Side-chain swaps in a minibinder against a putative Se/S carrier protein

The starting design was a helical minibinder of 87 residues that sat with its first two helices against the target, a putative Se/S carrier protein-like domain-containing protein from Bacillota. All structures and binding outcomes described here were predicted by a model, and none was measured.

Starting design: DEQLEILAKIVPVYYEHGMVEEAADAVVAQSEAVAAAAGDSSPAGVARQVRLAIRRLRRVRRRERHRNRGLARFIRRVIRRLERRLQ

Target, possibly a single domain of the full protein: MIEETYFVMTFDSTHYAIKAEKVLKEEKIDIRTIPTPREITASCGLAIKFSEDLLEDVKRTVEEKKLNRSGIYKIMRNKNGRTAERINVETL

The predicted pose of the binder on its target:
């Protein structure tokens, strides 16, 4: 049984993560910067967490503001553990 | 100092989650990126950038000591981990 679902955007460098955080906050999108989940391989240590209802707003902002990111992942958590699934999206 | 401000952004995120070892890992990863950008990804080049990161973290700790004692203590723990890795 899945107890929690959220999304995480990852980056190839901390510079991109810091810029993305600034831009998303300026757009008033409710995001939070977190340590990159261990389930996600080969990324920088900062990631951006947001809820599922904001996915389309985040995707639109990434495209419009040309934000550099390495991926967007759906995180699904239950009592036995946590899984990460990369989202196939057309992006800039 | 751009690198100081980057570290000042990274470490508090890990502090909020109590992840001292992972914060040290993140500082090393940032140091590796800086070393690569400077054209010296050798072990010695990376070690040099880690030493510079430690100096920057000491400055960040001094800034935070009077504003956030918990974060300042966490930064000291991160610094100790990094120093151990350089030995």

Helix 1 of the binder supplied most of the contacts. Its I6, K9 and I10 lay against a target helix bearing T14 and I18, while V13, Y14 and H17 covered the target's strand residues T33, I34, P35 and L46. Binder Y14 also hydrogen-bonded to the backbone of G45 in a target loop, and M19, just past helix 1, touched target P35. From helix 2, binder Q30 hydrogen-bonded to target T14. Salt bridges joined binder K9 to target E21 and binder E22 to target R38. Each variant was made from the best design so far, called the reference, and compared with it.

The first variant carried L71F, in helix 4 of the binder, where the leucine had no lasting contact with the target. With L71F, the predicted affinity of the binder for the target fell, and the starting design remained the reference. The phenylalanine made no lasting contact either, so the interface contacts did not explain the loss.

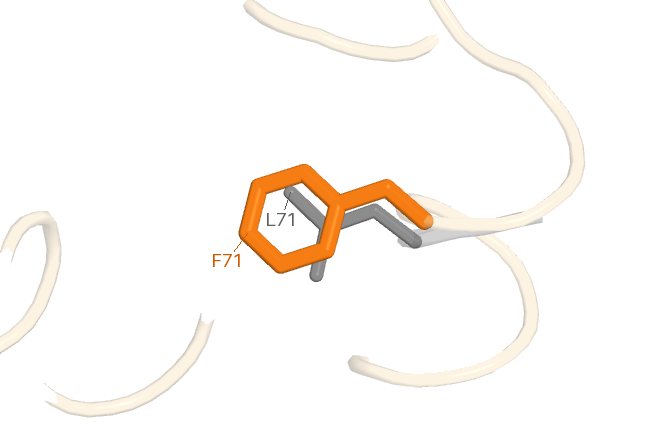
The binder swap L71F, with the old side chain in gray and the new one in orange; target residues, blue in close-ups, were too distant to be drawn here. Dashes in these pictures mark polar contacts in a single prediction; the text counts only contacts that most of the models share.

Y14W+H17F enlarged two rings on helix 1. Both original residues had touched target P35, and the tyrosine had also rested against target G45 and bonded to its backbone. The short version for this pair was a prediction of worse binding. W14 touched target P35, G45 and L46 but made no backbone hydrogen bond, and F17 touched target I34 and P35. Elsewhere, binder E16 gained a salt bridge to target R32, and binder Q30 lost its bond to target T14. The added contact may not have repaid the lost hydrogen bonds, though the effects of the two swaps could not be separated.

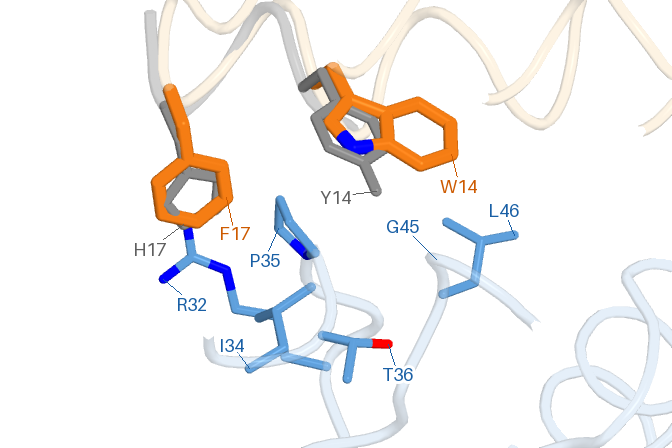
Y14W+H17F on the binder, with target R32, I34, P35, T36, G45 and L46.

M19W+Q30N replaced the binder's loop methionine, which had leaned on target P35, and shortened the glutamine that had bonded to target T14. Owing to these swaps, the modelled complex weakened greatly. The binder could no longer be placed with confidence, so its new contacts were unknown. Tryptophan may have been too bulky beside P35, or asparagine too short to reach T14, or both.

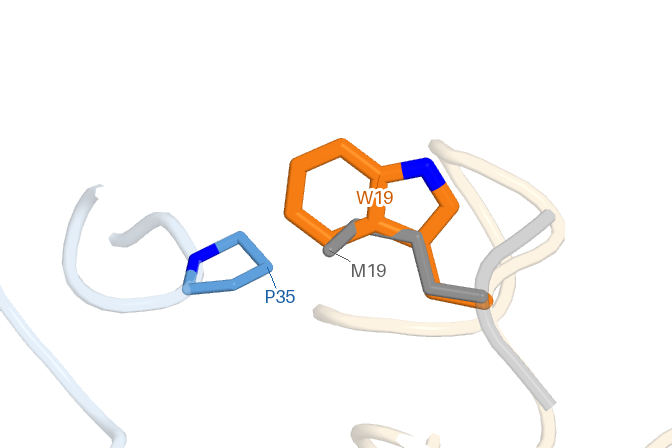
The M19W swap of this pair, beside target P35.

I10N put a small amide in helix 1, where the isoleucine had fitted against target T14 and L46. With I10N, the computed affinity dropped steeply, and no dependable binding arrangement emerged. The isoleucine probably formed a nonpolar bridge between the target's helix and strand. An asparagine buried there would give up its hydrogen bonds to water with little in return.

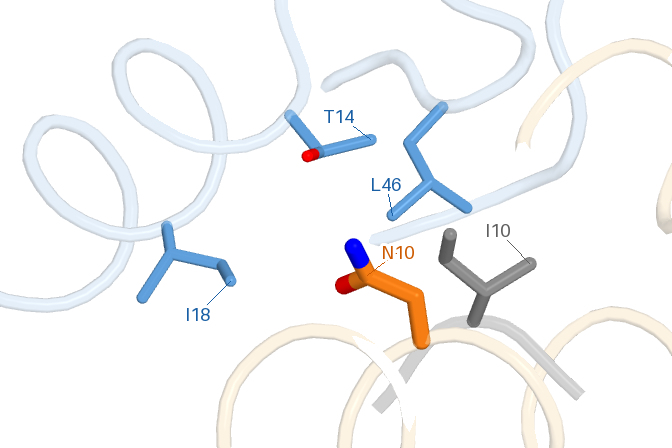
Binder I10N among target T14, I18 and L46.

H17M exchanged the helix 1 histidine, whose ring had rested on target P35, for a flexible nonpolar chain. In short, H17M was expected to bind less well. The methionine still touched P35, so the contacts gave no clear reason. A flat, rigid ring may simply have suited the face of the proline better.

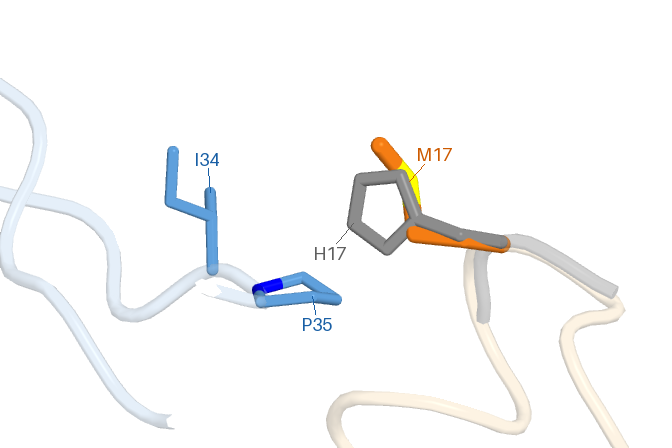
Binder H17M next to target I34 and P35.

Y14F removed only the hydroxyl from the binder tyrosine that had touched target P35 and G45 and bonded to the G45 backbone. As a result of Y14F, the predicted complex weakened. F14 lay against target P35 and L46, with neither the contact nor the bond to G45. Binder I10 lost its contact with target L46, and binder E16 again paired with target R32. The hydroxyl thus appeared to tie the ring to the target loop, where a glycine, lacking a side chain, leaves the backbone easy to reach.

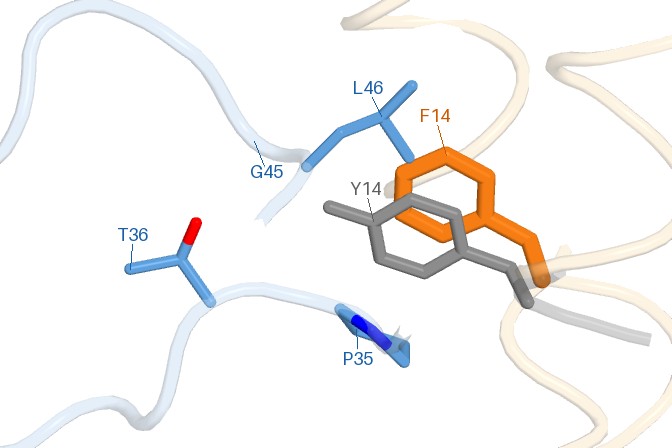
Binder Y14F with target P35, T36, G45 and L46.

V13H+Y14Q changed two neighbours in helix 1. The valine had nestled among target T33, I34, P35 and L46, and the tyrosine had spanned target P35 and G45. With both swaps, the predicted affinity fell sharply, and the binder's position became uncertain. A larger, more polar histidine may have fitted poorly against the strands, and glutamine offered no ring to cover the proline. Either change could have been responsible.

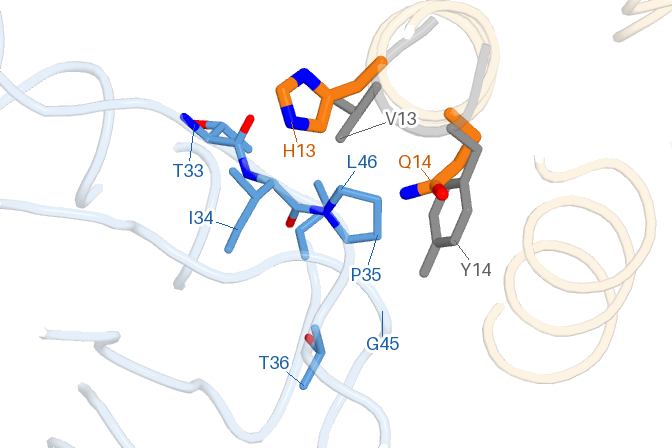
V13H+Y14Q laid onto the reference pose, with target T33, I34, P35, T36, G45 and L46.

I6F+Y14I added a ring where binder I6 had touched target T14, and took one away where binder Y14 had met target P35 and G45. The short version here was much worse predicted binding. The model gave no trustworthy placement from which to read contacts. Losing both the ring and the hydroxyl of the tyrosine was a plausible cause, although crowding by F6 could not be excluded.

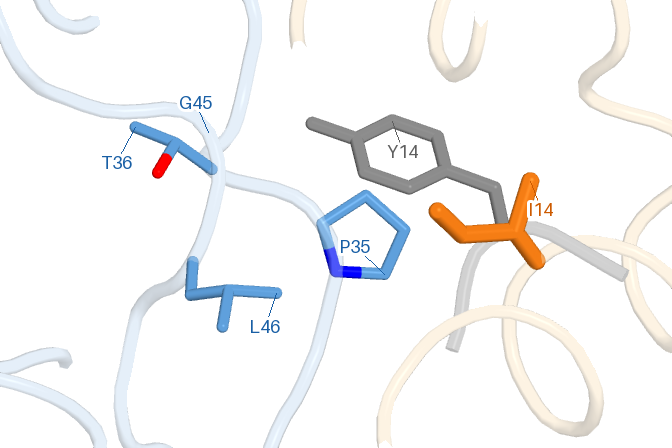
The Y14I swap, with the variant laid onto the reference pose near target P35, T36, G45 and L46.

I10G+E22Q stripped away the binder side chain that had touched target T14 and L46, and neutralized the helix 2 glutamate that had paired with target R38. Owing to the two swaps, the computed complex became far weaker, with no reliable geometry. Glycine would leave a gap and tends to loosen a helix, which fitted the earlier sign that position 10 needed nonpolar bulk. The cost of removing the charge was not isolated.

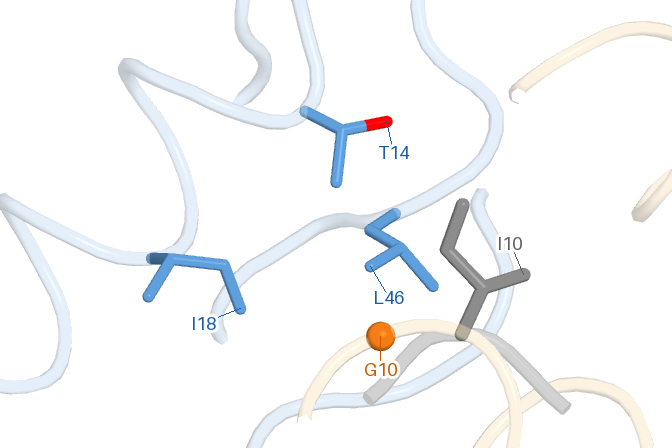
The I10G swap of this pair, with target T14, I18 and L46.

Q30L placed a nonpolar side chain in helix 2, where the glutamine had hydrogen-bonded to target T14. With Q30L alone, the modelled affinity fell a long way, and where the binder sat was left in doubt. A leucine side chain cannot bond to a threonine hydroxyl, so the result suggested that T14 needed a polar partner on this side.

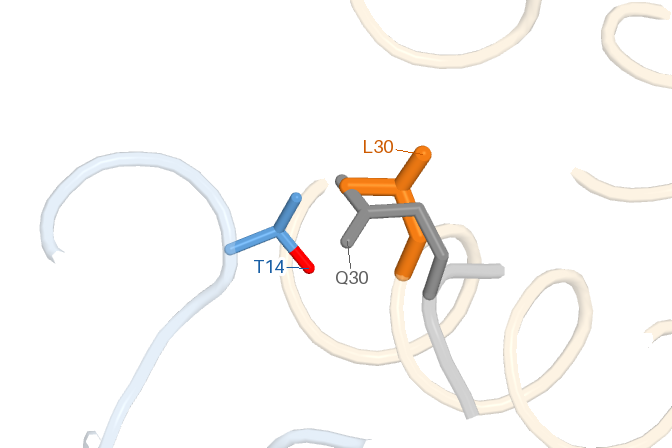
Binder Q30L opposite target T14.

A29M, still on the starting design, lengthened a helix 2 alanine that had made no persistent contact with the target. In brief, A29M was predicted to improve binding, and this variant became the reference. The methionine reached target S43 and C44, in the same loop as G45. Its long, flexible side chain probably filled space that alanine could not span, extending the interface along that loop.

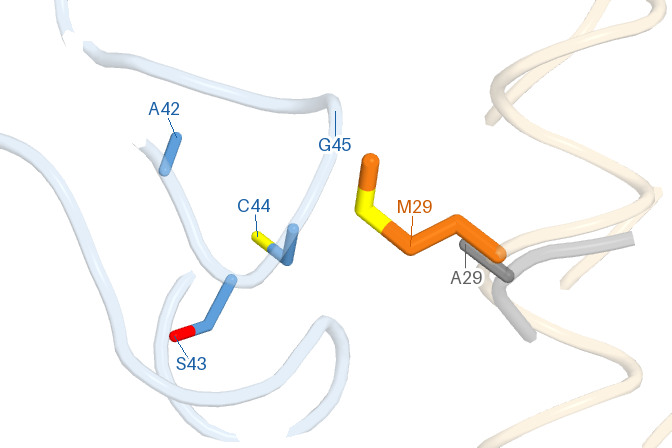
Binder A29M with target A42, S43, C44 and G45.

M29I+Q30N altered the new reference at the methionine touching target S43 and C44 and at the glutamine bonded to target T14. Because of this pair, the predicted complex weakened greatly, and the reference kept M29 and Q30. I29 only grazed S43 and C44, and N30 hardly met T14. Both replacements were shorter than the residues they displaced, which suggested that helix 2 needed long side chains to reach the target, though the share of each swap was unknown.

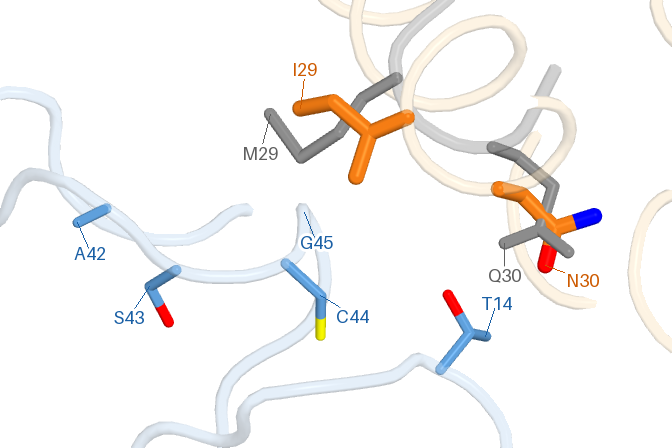
M29I+Q30N on the binder, with target T14, A42, S43, C44 and G45.

K9R+V13A changed the binder lysine that had lain along target I18 and paired with target E21, and trimmed the valine that had contacted target T33, I34, P35 and L46. With these swaps, the expected affinity was far lower, and the model could not settle the binder on the target. Arginine kept the positive charge, so a hollow left by alanine seemed the likelier cause, but neither swap was tried alone.

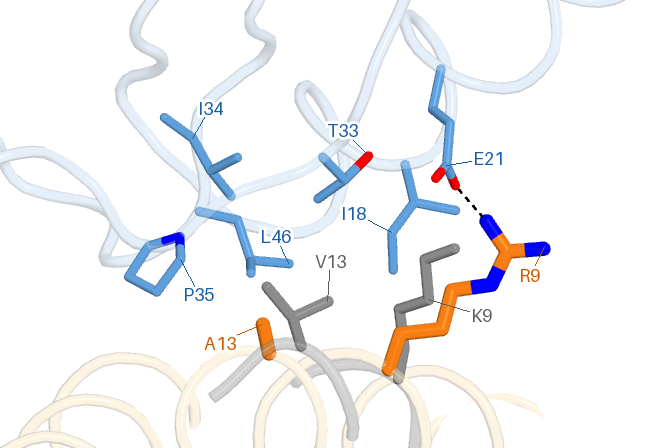
K9R+V13A on the binder, with target I18, E21, T33, I34, P35 and L46.

Y14N substituted a short amide for the binder tyrosine that had covered target P35 and bonded to the backbone of target G45. The short version for Y14N was a prediction of far poorer binding. Its placement was too uncertain to yield contacts. The loss exceeded that seen with phenylalanine on the starting design, implying that the ring mattered as well as the hydroxyl. Asparagine can form hydrogen bonds, but it probably lacked both the reach and the broad surface.

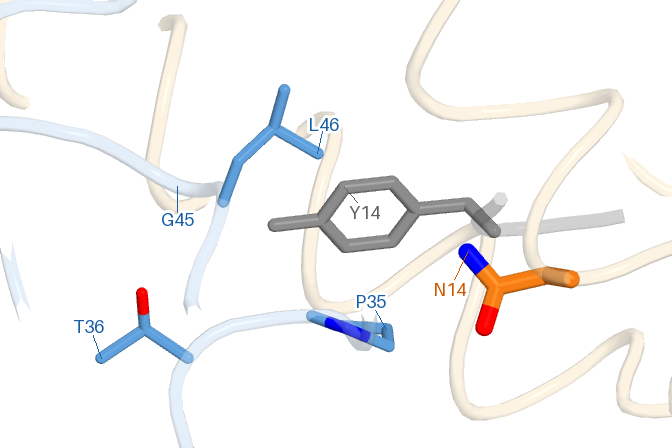
Binder Y14N with target P35, T36, G45 and L46.

V20L+Q30E made two changes in helix 2. The valine had no regular contact with the target, and the glutamine had bonded to target T14. Owing to this pair, the modelled complex strengthened, and both swaps joined A29M in the reference. L20 stayed out of steady contact, while E30 kept the hydrogen bond and also rested closely against T14. Glutamate has the reach of glutamine, and its carboxylate is a good acceptor for a hydroxyl. That may explain the gain, although an indirect effect of L20 on the binder's own packing remained possible.

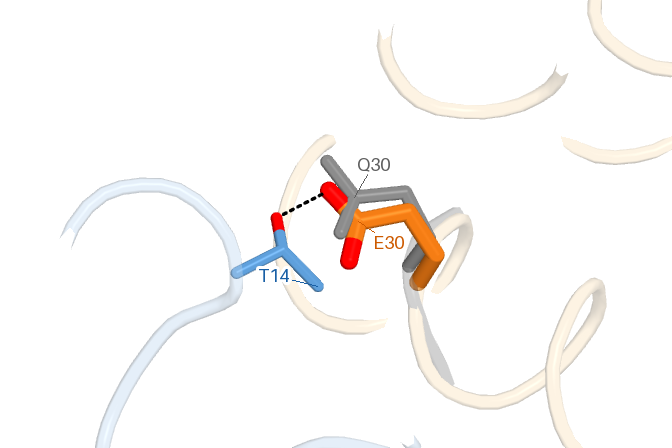
The Q30E swap of this pair, opposite target T14.

A23G removed the methyl group of a helix 2 alanine that had no sustained contact with the target. With A23G, the predicted affinity stayed about where it was, and the swap was not kept. The glycine formed no sustained contact either, and any extra flexibility it gave the helix seemed to be tolerated.

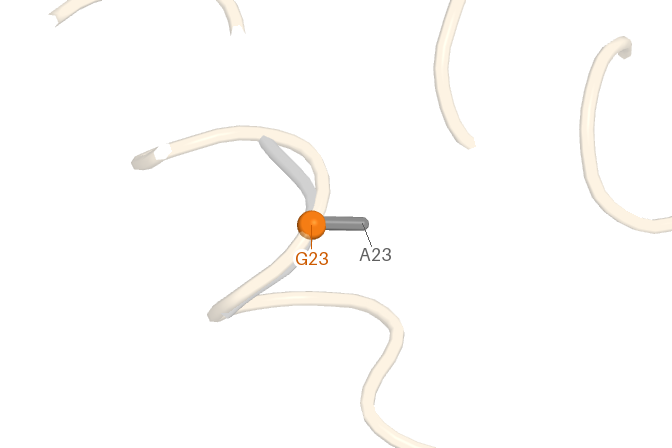
Binder A23G, with no target residue near enough to be drawn.

The best design overall was the starting sequence with V20L+A29M+Q30E. It was predicted to bind far better than the start, and its interface was modelled with confidence.

Final design: DEQLEILAKIVPVYYEHGMLEEAADAVVMESEAVAAAAGDSSPAGVARQVRLAIRRLRRVRRRERHRNRGLARFIRRVIRRLERRLQ

In that model, binder I10, V13, Y14 and M19 kept their original partners, M29 lay against target S43 and C44, and E30 touched and bonded to target T14. The edges differed somewhat from the start. Binder E2 hydrogen-bonded to target H15, binder I6 touched H15 in place of T14, and binder H17 reached target I34 as well as P35. Binder K9 still lay on target I18, but neither starting salt bridge appeared.

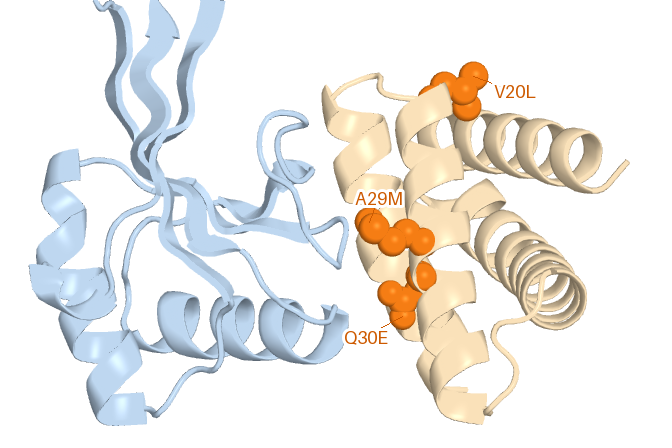
The whole final complex, with the target in pale blue, the binder in pale orange and the side chains that differ from the start as orange spheres.

Taken together, the predictions favored a binder that covered the target's nonpolar patch around P35 and L46 and made hydrogen bonds beside it, to the G45 backbone and to T14. On binder helix 1, that meant a bulky nonpolar residue such as isoleucine at position 10 and tyrosine at 14, with both ring and hydroxyl. Histidine was preferred to methionine at 17, and a compact valine appeared to suit 13, although that position was only changed in pairs. On helix 2, the predictions favored reach: methionine at 29 to meet the target's S43 and C44, and a long polar residue at 30 for target T14, with glutamate doing best in the company of L20. They argued against glycine or a small polar residue at 10, any of the tested replacements for tyrosine at 14, leucine at 30 and, on the evidence of paired swaps, shorter side chains at 29 and 30.